# Antibody Fv variants against an alphaproteobacterial globin

The target was a globin from Alphaproteobacteria: MSDETITLYEAIGGDATVKALTRRFYELMDTLPEAAHCRAVHPPDLSGSEEKFYDYMTGYLGGPPIYMQKRGHPMLRRRHFVAEIGPLERDEWLLCFRRALDETVAHRKLRELIWPPIEKLAFHMQNKE

The starting Fv, with its heavy (HC) and light (LC) chains each numbered sequentially: VH: QVQLQQSGPRLVRPSQTLSLTCAISGDSLYAGLTYWSWIRQSPSRGLEWLGRTYPFLDGIEDYAVSVKSRITVNPDTSRNQFTLQLNSVTPEDTALYYCARIDQSSRVGAYDFDYWGQGTLVTVSS VL: QSALTQPASVSGSPGQSITISCTGTSSDIGGNDYVSWYQQHPDKAPKVLLYEVSKRPSGVSSRFSGSKSGNTASLTISGLQAEDQADYHCSSLANSHTWVFGGGTKLTVL

The predicted pose of the binder on its target:
Amino acid sequence: MSDETITLYEAIGGDATVKALTRRFYELMDTLPEAAHCRAVHPPDLSGSEEKFYDYMTGYLGGPPIYMQKRGHPMLRRRHFVAEIGPLERDEWLLCFRRALDETVAHRKLRELIWPPIEKLAFHMQNKE
Amino acid sequence: QVQLQQSGPRLVRPSQTLSLTCAISGDSLYAGLTYWSWIRQSPSRGLEWLGRTYPFLDGIEDYAVSVKSRITVNPDTSRNQFTLQLNSVTPEDTALYYCARIDQSSRVGAYDFDYWGQGTLVTVSS
Amino acid sequence: QSALTQPASVSGSPGQSITISCTGTSSDIGGNDYVSWYQQHPDKAPKVLLYEVSKRPSGVSSRFSGSKSGNTASLTISGLQAEDQADYHCSSLANSHTWVFGGGTKLTVL
Repeated sequence: MSDETITLYEAIGGDATVKALTRRFYELMDTLPEAAHCRAVHPPDLSGSEEKFYDYMTGYLGGPPIYMQKRGHPMLRRRHFVAEIGPLERDEWLLCFRRALDETVAHRKLRELIWPPIEKLAFHMQNKE
Repeated sequence: QVQLQQSGPRLVRPSQTLSLTCAISGDSLYAGLTYWSWIRQSPSRGLEWLGRTYPFLDGIEDYAVSVKSRITVNPDTSRNQFTLQLNSVTPEDTALYYCARIDQSSRVGAYDFDYWGQGTLVTVSS
Repeated sequence: QSALTQPASVSGSPGQSITISCTGTSSDIGGNDYVSWYQQHPDKAPKVLLYEVSKRPSGVSSRFSGSKSGNTASLTISGLQAEDQADYHCSSLANSHTWVFGGGTKLTVL
């Protein structure tokens, strides 16, 4: 397969993979002791966060732009301004994402295309030392 | 199909701010995994990448070290365009300025500038 | 001045092959495969010829090929034609977040 025109969304397996990735991400956040600080800044019910993140990740990967259709432009730092996000919360968030990514996206090259912008986003969202 | 149309003044005085606009048609500024950049070209330095914005990733920016203290790249979602602002210009900022796109959402692994604006020659002089 | 080093000019006759080099460091060409080549005719914007070292976008002639060894990338143009007379620029992702360009090579077709 030498199709240079497929989206990253299609290449990782489309909707099924994005759903698996986002579900696993929040499952890890909810259950890993190593993510306790990150978990604590999220609401008790993670289903709303999971839906928003699924919508966002779908567009991020080149799938349908459902986040923008439902919620407008992603203004993530402004929408997280009231939460205290320090290095602990950032690193634990990244731990959960890295692990979910490794478990749900099979091809290493595709994982390494997805990761760097997400890492940069997590650092961007930090608002405390 | 995708077109990048540049606009802005061609003459700027030293110490003032150079401001250029790149309007996008045939694509969305907020396309996922899409980066919007400014690049300039001069006889002495050739092509020089200045910076980018990534509106879908909350407007995250990266800038070349040489201009980092003076540059801002801003998206304008209501007009589907983005701008370059370069403060405190000197004659050494005289160049042909391009806006350009990198689109990873449509081509896996692409990190090339696949669409360019028409170019704007900006002269910095008294 | 430019972060990547290219020869200032090269020349060839129609039908010949020529190669343009682009030398960087381990933080750019040597450190990743996001190396691109651009063709620029007079008074025109650059146009991508190759990306990811050797991949051709749709519509680019197979006469253009690319390779990389260590810190040096190469563009080869085979079967040289008059319309190949242009400036050629290499670029690379640098330090995972920025882009650097070569100084450009003027190709003259005799």

All structures and effects on binding described here came from computation, not experiment.

1. The HC F56I mutant was predicted to underperform the starting Fv, which remained the working design. HC Phe56, in CDR-H2, lay against target Tyr56, Gly59 and Tyr60 and made a backbone hydrogen bond to target Tyr56. The mutant could not be placed reliably, but a branched isoleucine probably covered this surface less well than a flat ring.

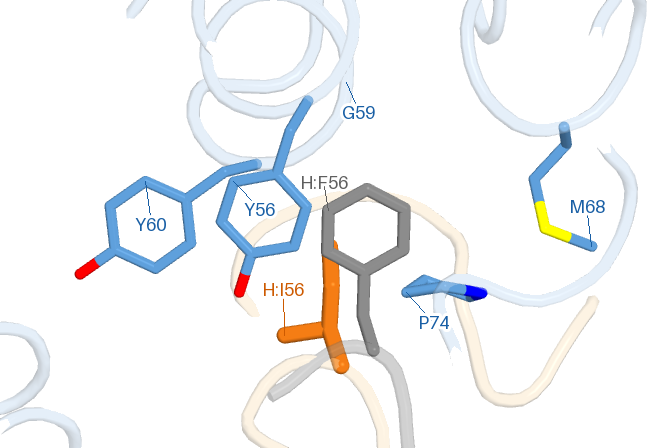
HC F56I, with the old side chain in gray, the new in orange, and target Tyr56, Gly59, Tyr60, Met68 and Pro74 in blue. Each close-up shows one of several predicted models, with close polar atoms joined by dashes; some don't hold up in repeat predictions, and the text doesn't count them.

2. The replacement HC G109I loosened the modelled hold on the globin. HC Gly109, in CDR-H3, only grazed target Leu113, and the isoleucine's position was uncertain. The loop may have needed glycine's small size or backbone freedom.

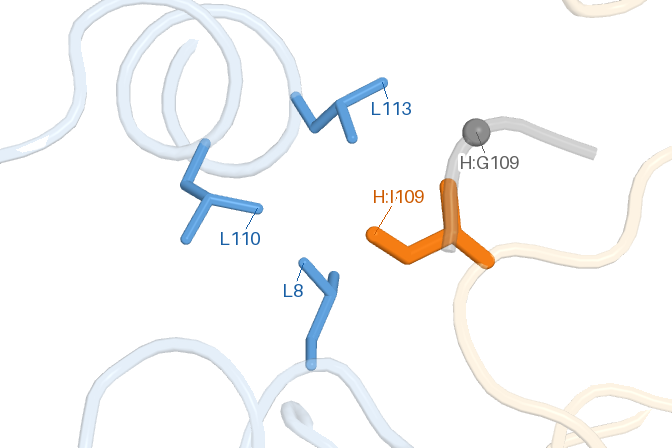
HC G109I beside target Leu8, Leu110 and Leu113.

3. The mutant combining HC Y30T and LC Y34A was a worse predicted binder than the working design. HC Tyr30, in CDR-H1, rested on target Met68, His73 and Pro74, while LC Tyr34, in CDR-L1, brushed target Leu113. Neither new residue was placed with confidence. Losing the HC ring seemed the likelier cost, but the two effects were not separated.

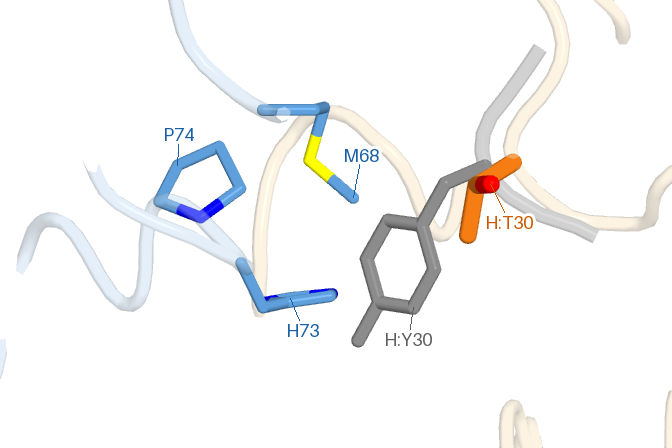
HC Y30T with target Met68, His73 and Pro74.

4. Introducing HC Q104L raised the predicted affinity, and this mutant became the working design. HC Gln104, in CDR-H3, had scarcely reached target Leu113, and the leucine made no persistent target contact. Elsewhere, HC Tyr54 lost its packing against target Tyr60. The contacts did not explain the gain.

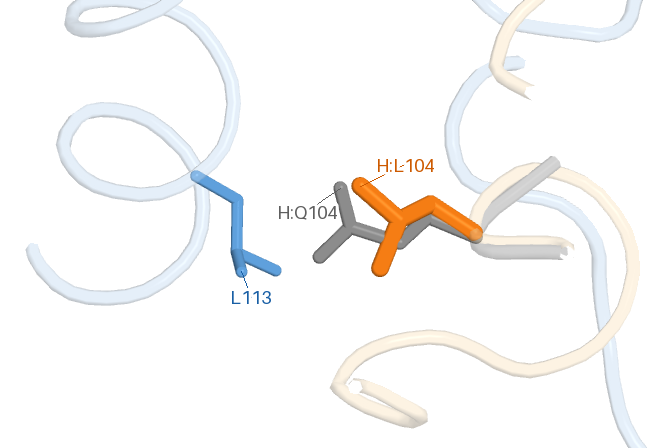
HC Q104L near target Leu113.

5. HC G32A fell far behind the working design in the calculation. HC Gly32, in CDR-H1, lightly touched target Gly59 and Tyr60, and the mutant had no dependable bound geometry. So large a penalty for one methyl group suggested either no room for a side chain or a backbone conformation suited to glycine.

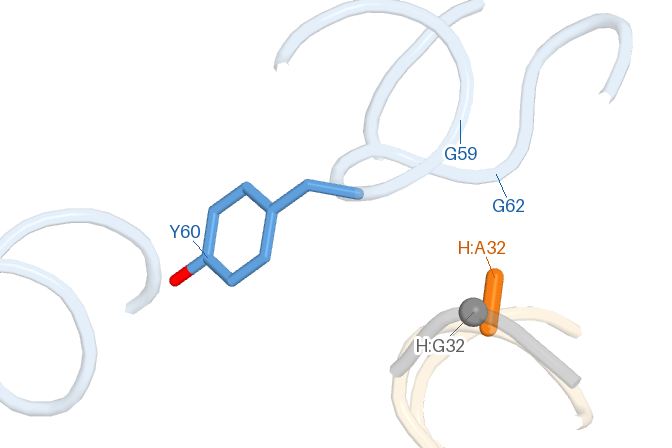
HC G32A with target Gly59, Tyr60 and Gly62.

6. With HC F56N and LC P57S together, the computed hold was much looser. In the working design, HC Phe56 spanned target Tyr56, Gly59, Tyr60, Met68 and Pro74, whereas LC Pro57, in CDR-L2, had no lasting target contact. The new residues could not be located reliably. A small polar amide was plausibly a poor match for that largely nonpolar patch, though the LC replacement may have contributed.

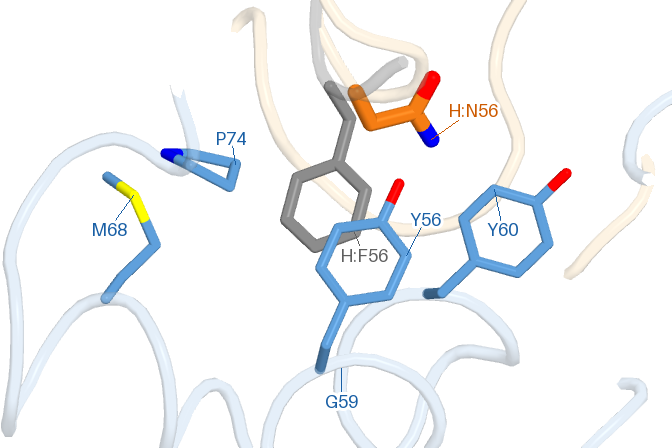
HC F56N among target Tyr56, Gly59, Tyr60, Met68 and Pro74.

7. The HC L57V mutant was predicted to be a far worse binder than the working design. HC Leu57, in CDR-H2, nestled among target Tyr56, Tyr60, Pro117 and Leu121. No trustworthy arrangement emerged for valine, which is also hydrophobic but shorter and branched nearer the backbone. This site apparently depended on reach and shape.

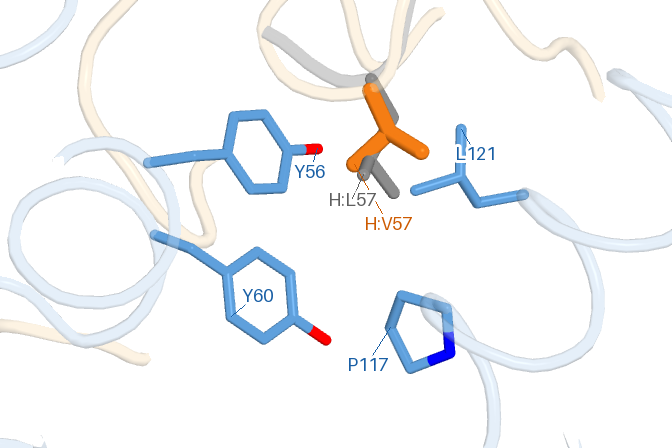
HC L57V with target Tyr56, Tyr60, Pro117 and Leu121.

8. Introducing HC F56I again, now on the design carrying HC Q104L, sharply lowered the expected affinity. The ring's contacts here included target Met68 and Pro74 as well as Tyr56, Gly59 and Tyr60, and isoleucine again gave no clear placement. Hydrophobicity alone seemed unable to stand in for the aromatic face.

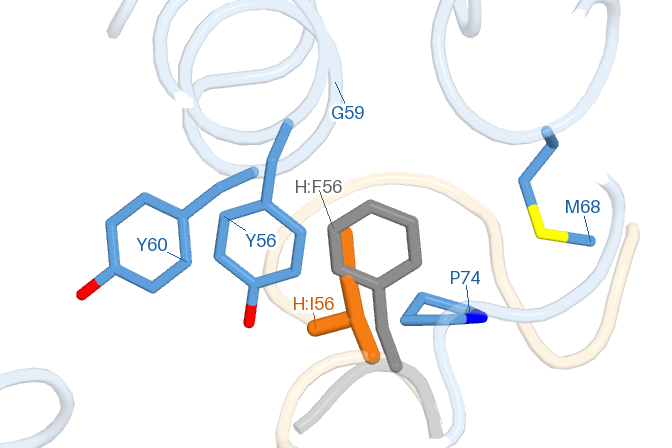
HC F56I beside target Tyr56, Gly59, Tyr60, Met68 and Pro74.

9. HC D58L was computed to underperform the working design by a wide margin. HC Asp58, in CDR-H2, hydrogen-bonded to target His124 and the backbone of target Leu76, and also lay against target Met75 and Arg77. The mutant's geometry was uncertain, but a leucine side chain cannot accept hydrogen bonds, which probably accounted for the loss.

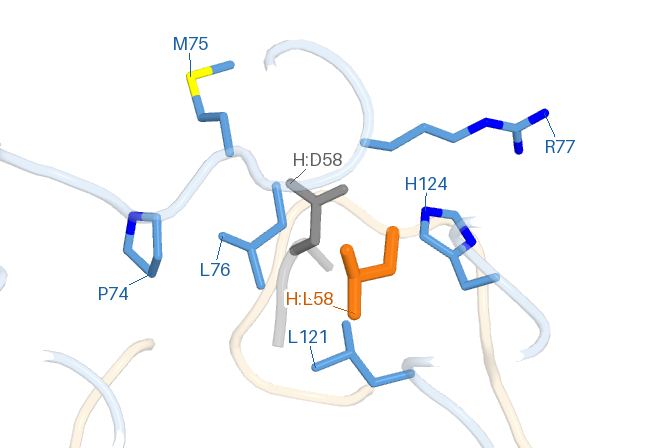
HC D58L with target Met75, Leu76, Arg77 and His124.

10. The replacement HC L33M tightened the predicted hold and was carried forward. In the preceding working design, HC Leu33, in CDR-H1, packed only against target Tyr60. Methionine also reached target Leu8 and Leu61 and formed a main-chain hydrogen bond with Tyr60, while HC Tyr54 regained its contact with that tyrosine. Leucine had made these same contacts in the starting Fv, so the flexible methionine may have restored an earlier fit.

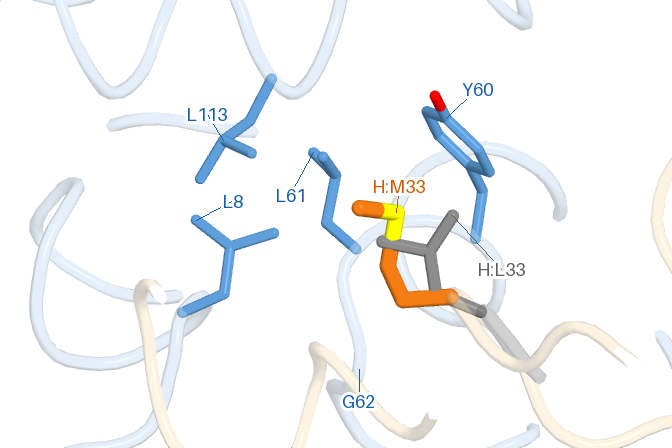
HC L33M among target Leu8, Tyr60 and Leu61.

11. The HC Y54E mutant was a much poorer modelled binder than the working design. HC Tyr54, in CDR-H2, leaned on target Tyr60 and Pro117. Glutamate gave up that packing and made a hydrogen bond to Tyr60, which presumably could not repay the lost ring and the cost of bringing a charge onto a nonpolar surface.

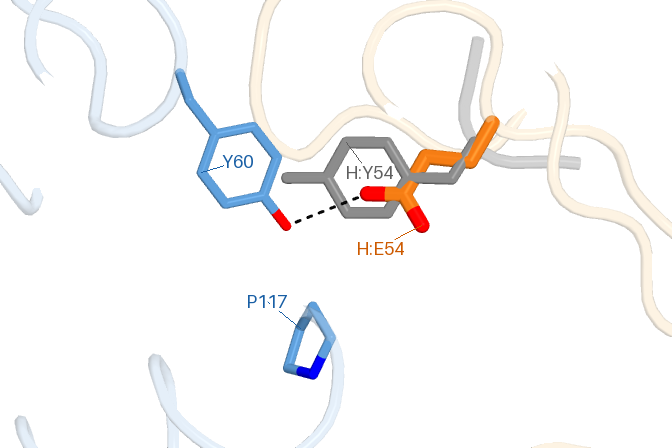
HC Y54E with target Tyr60 and Pro117.

12. The pair HC G32I and HC Y54F stood far below the working design in predicted binding. HC Gly32 had skimmed target Gly59 and Tyr60, and HC Tyr54 had covered target Tyr60 and Pro117; neither replacement could be positioned reliably. Since even alanine had been costly at HC position 32, isoleucine was the likelier cause, although it was not tested alone.

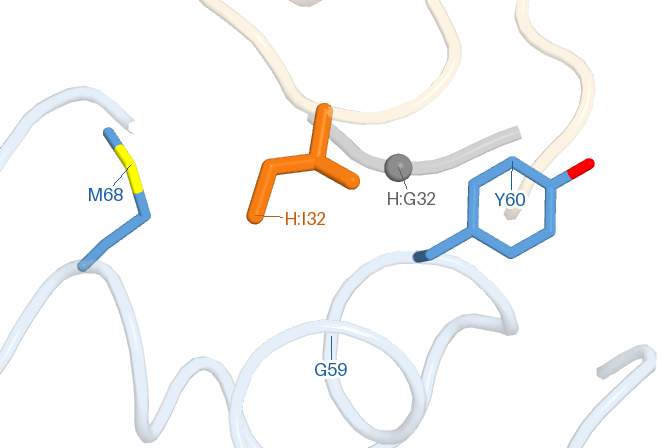
HC G32I near target Gly59, Tyr60 and Met68.

13. Introducing HC L57F lowered the computed affinity. Phenylalanine kept leucine's contacts with target Tyr56, Tyr60, Pro117 and Leu121 and added Ile118, while HC Leu104 now met target Leu113. However, HC Asp58 lost its hydrogen bond and packing with target His124, and LC His97 lost touch with target Pro116. The larger ring seemed to gain contact at the expense of the surrounding fit.

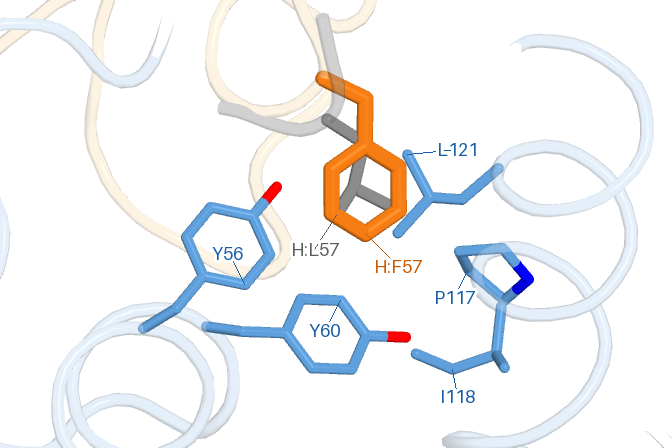
HC L57F among target Tyr56, Tyr60, Pro117, Ile118 and Leu121.

14. Combining HC L57F with HC D58L left the modelled hold far looser. HC Leu57 had occupied the hydrophobic site around target Tyr60 and Leu121, with HC Asp58 hydrogen-bonded to target Leu76 and His124. The mutant gave no reliable bound arrangement. Each replacement had been unfavorable alone, and pairing them brought no rescue.

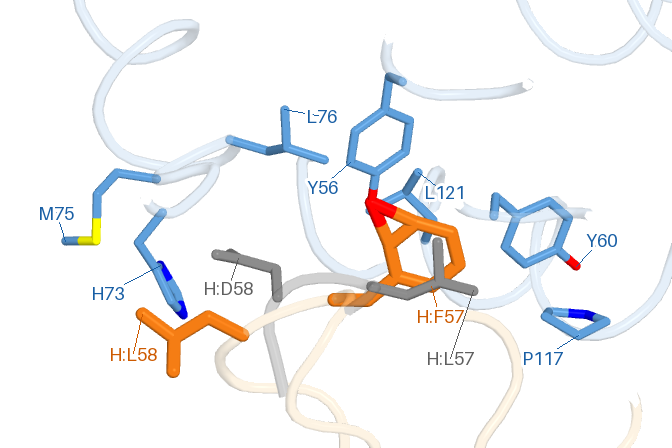
HC L57F and HC D58L with target Tyr56, Tyr60, Leu76, Pro117 and Leu121.

15. The mutant carrying HC Y54F and HC S105A was a better predicted binder and became the working design. HC Phe54 kept the packing against target Tyr60 and Pro117, suggesting that the hydroxyl was dispensable. In CDR-H3, HC Ala105 retained serine's main-chain hydrogen bond with target Leu8, and HC Leu104 gained contact with target Leu113. Removing two hydroxyls may have made burial easier, but neither replacement could be credited alone.

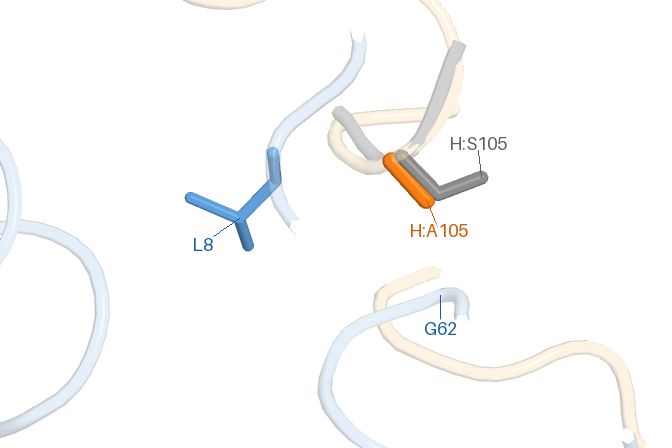
HC S105A beside target Leu8 and Gly62.

The best design overall carried HC L33M, Y54F, Q104L and S105A. It was predicted to bind far better than the starting Fv, with moderate confidence in the modelled interface.

Its sequence was: VH: QVQLQQSGPRLVRPSQTLSLTCAISGDSLYAGMTYWSWIRQSPSRGLEWLGRTFPFLDGIEDYAVSVKSRITVNPDTSRNQFTLQLNSVTPEDTALYYCARIDLASRVGAYDFDYWGQGTLVTVSS VL: QSALTQPASVSGSPGQSITISCTGTSSDIGGNDYVSWYQQHPDKAPKVLLYEVSKRPSGVSSRFSGSKSGNTASLTISGLQAEDQADYHCSSLANSHTWVFGGGTKLTVL

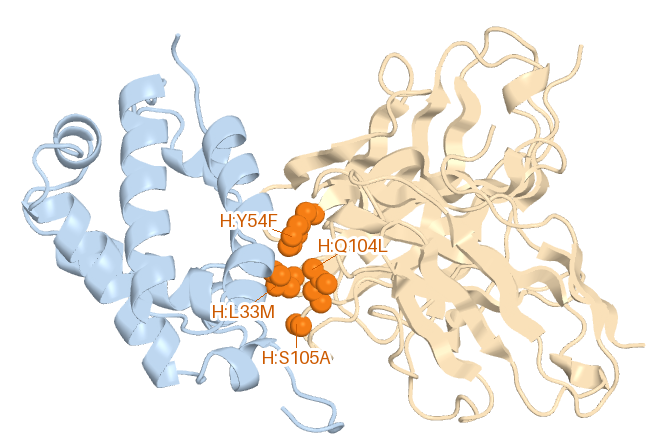
The final complex, with the globin in pale blue, the Fv in pale orange and the side chains that differ from the start as orange spheres.

The predictions favored closely fitted nonpolar side chains around target Tyr60: methionine at HC 33, aromatic rings at HC 54 and 56, and leucine at HC 57, with glycine kept at HC 32. HC Tyr30 extended this surface to target Met68, His73 and Pro74, and HC Ile60 lay along the target helix bearing Leu121. HC Leu104, HC Tyr111 and LC Tyr34 gathered around target Leu113.

Among polar contacts, the models favored aspartate at HC 58, hydrogen-bonded to target His124 and the backbone of target Leu76 and Arg77. HC Ala105 and HC Val108 made main-chain bonds to target Leu8 and Ile6, respectively. Salt bridges joined HC Asp62 to target Lys120 and LC Glu52 to target Lys109, though no mutant tested them.

The predictions argued against adding a side chain at HC 32 or bulk at HC 109, removing the ring at HC 54 or 56, shrinking or enlarging HC Leu57, and exchanging the hydrogen bonds of HC Asp58 for a hydrophobic side chain.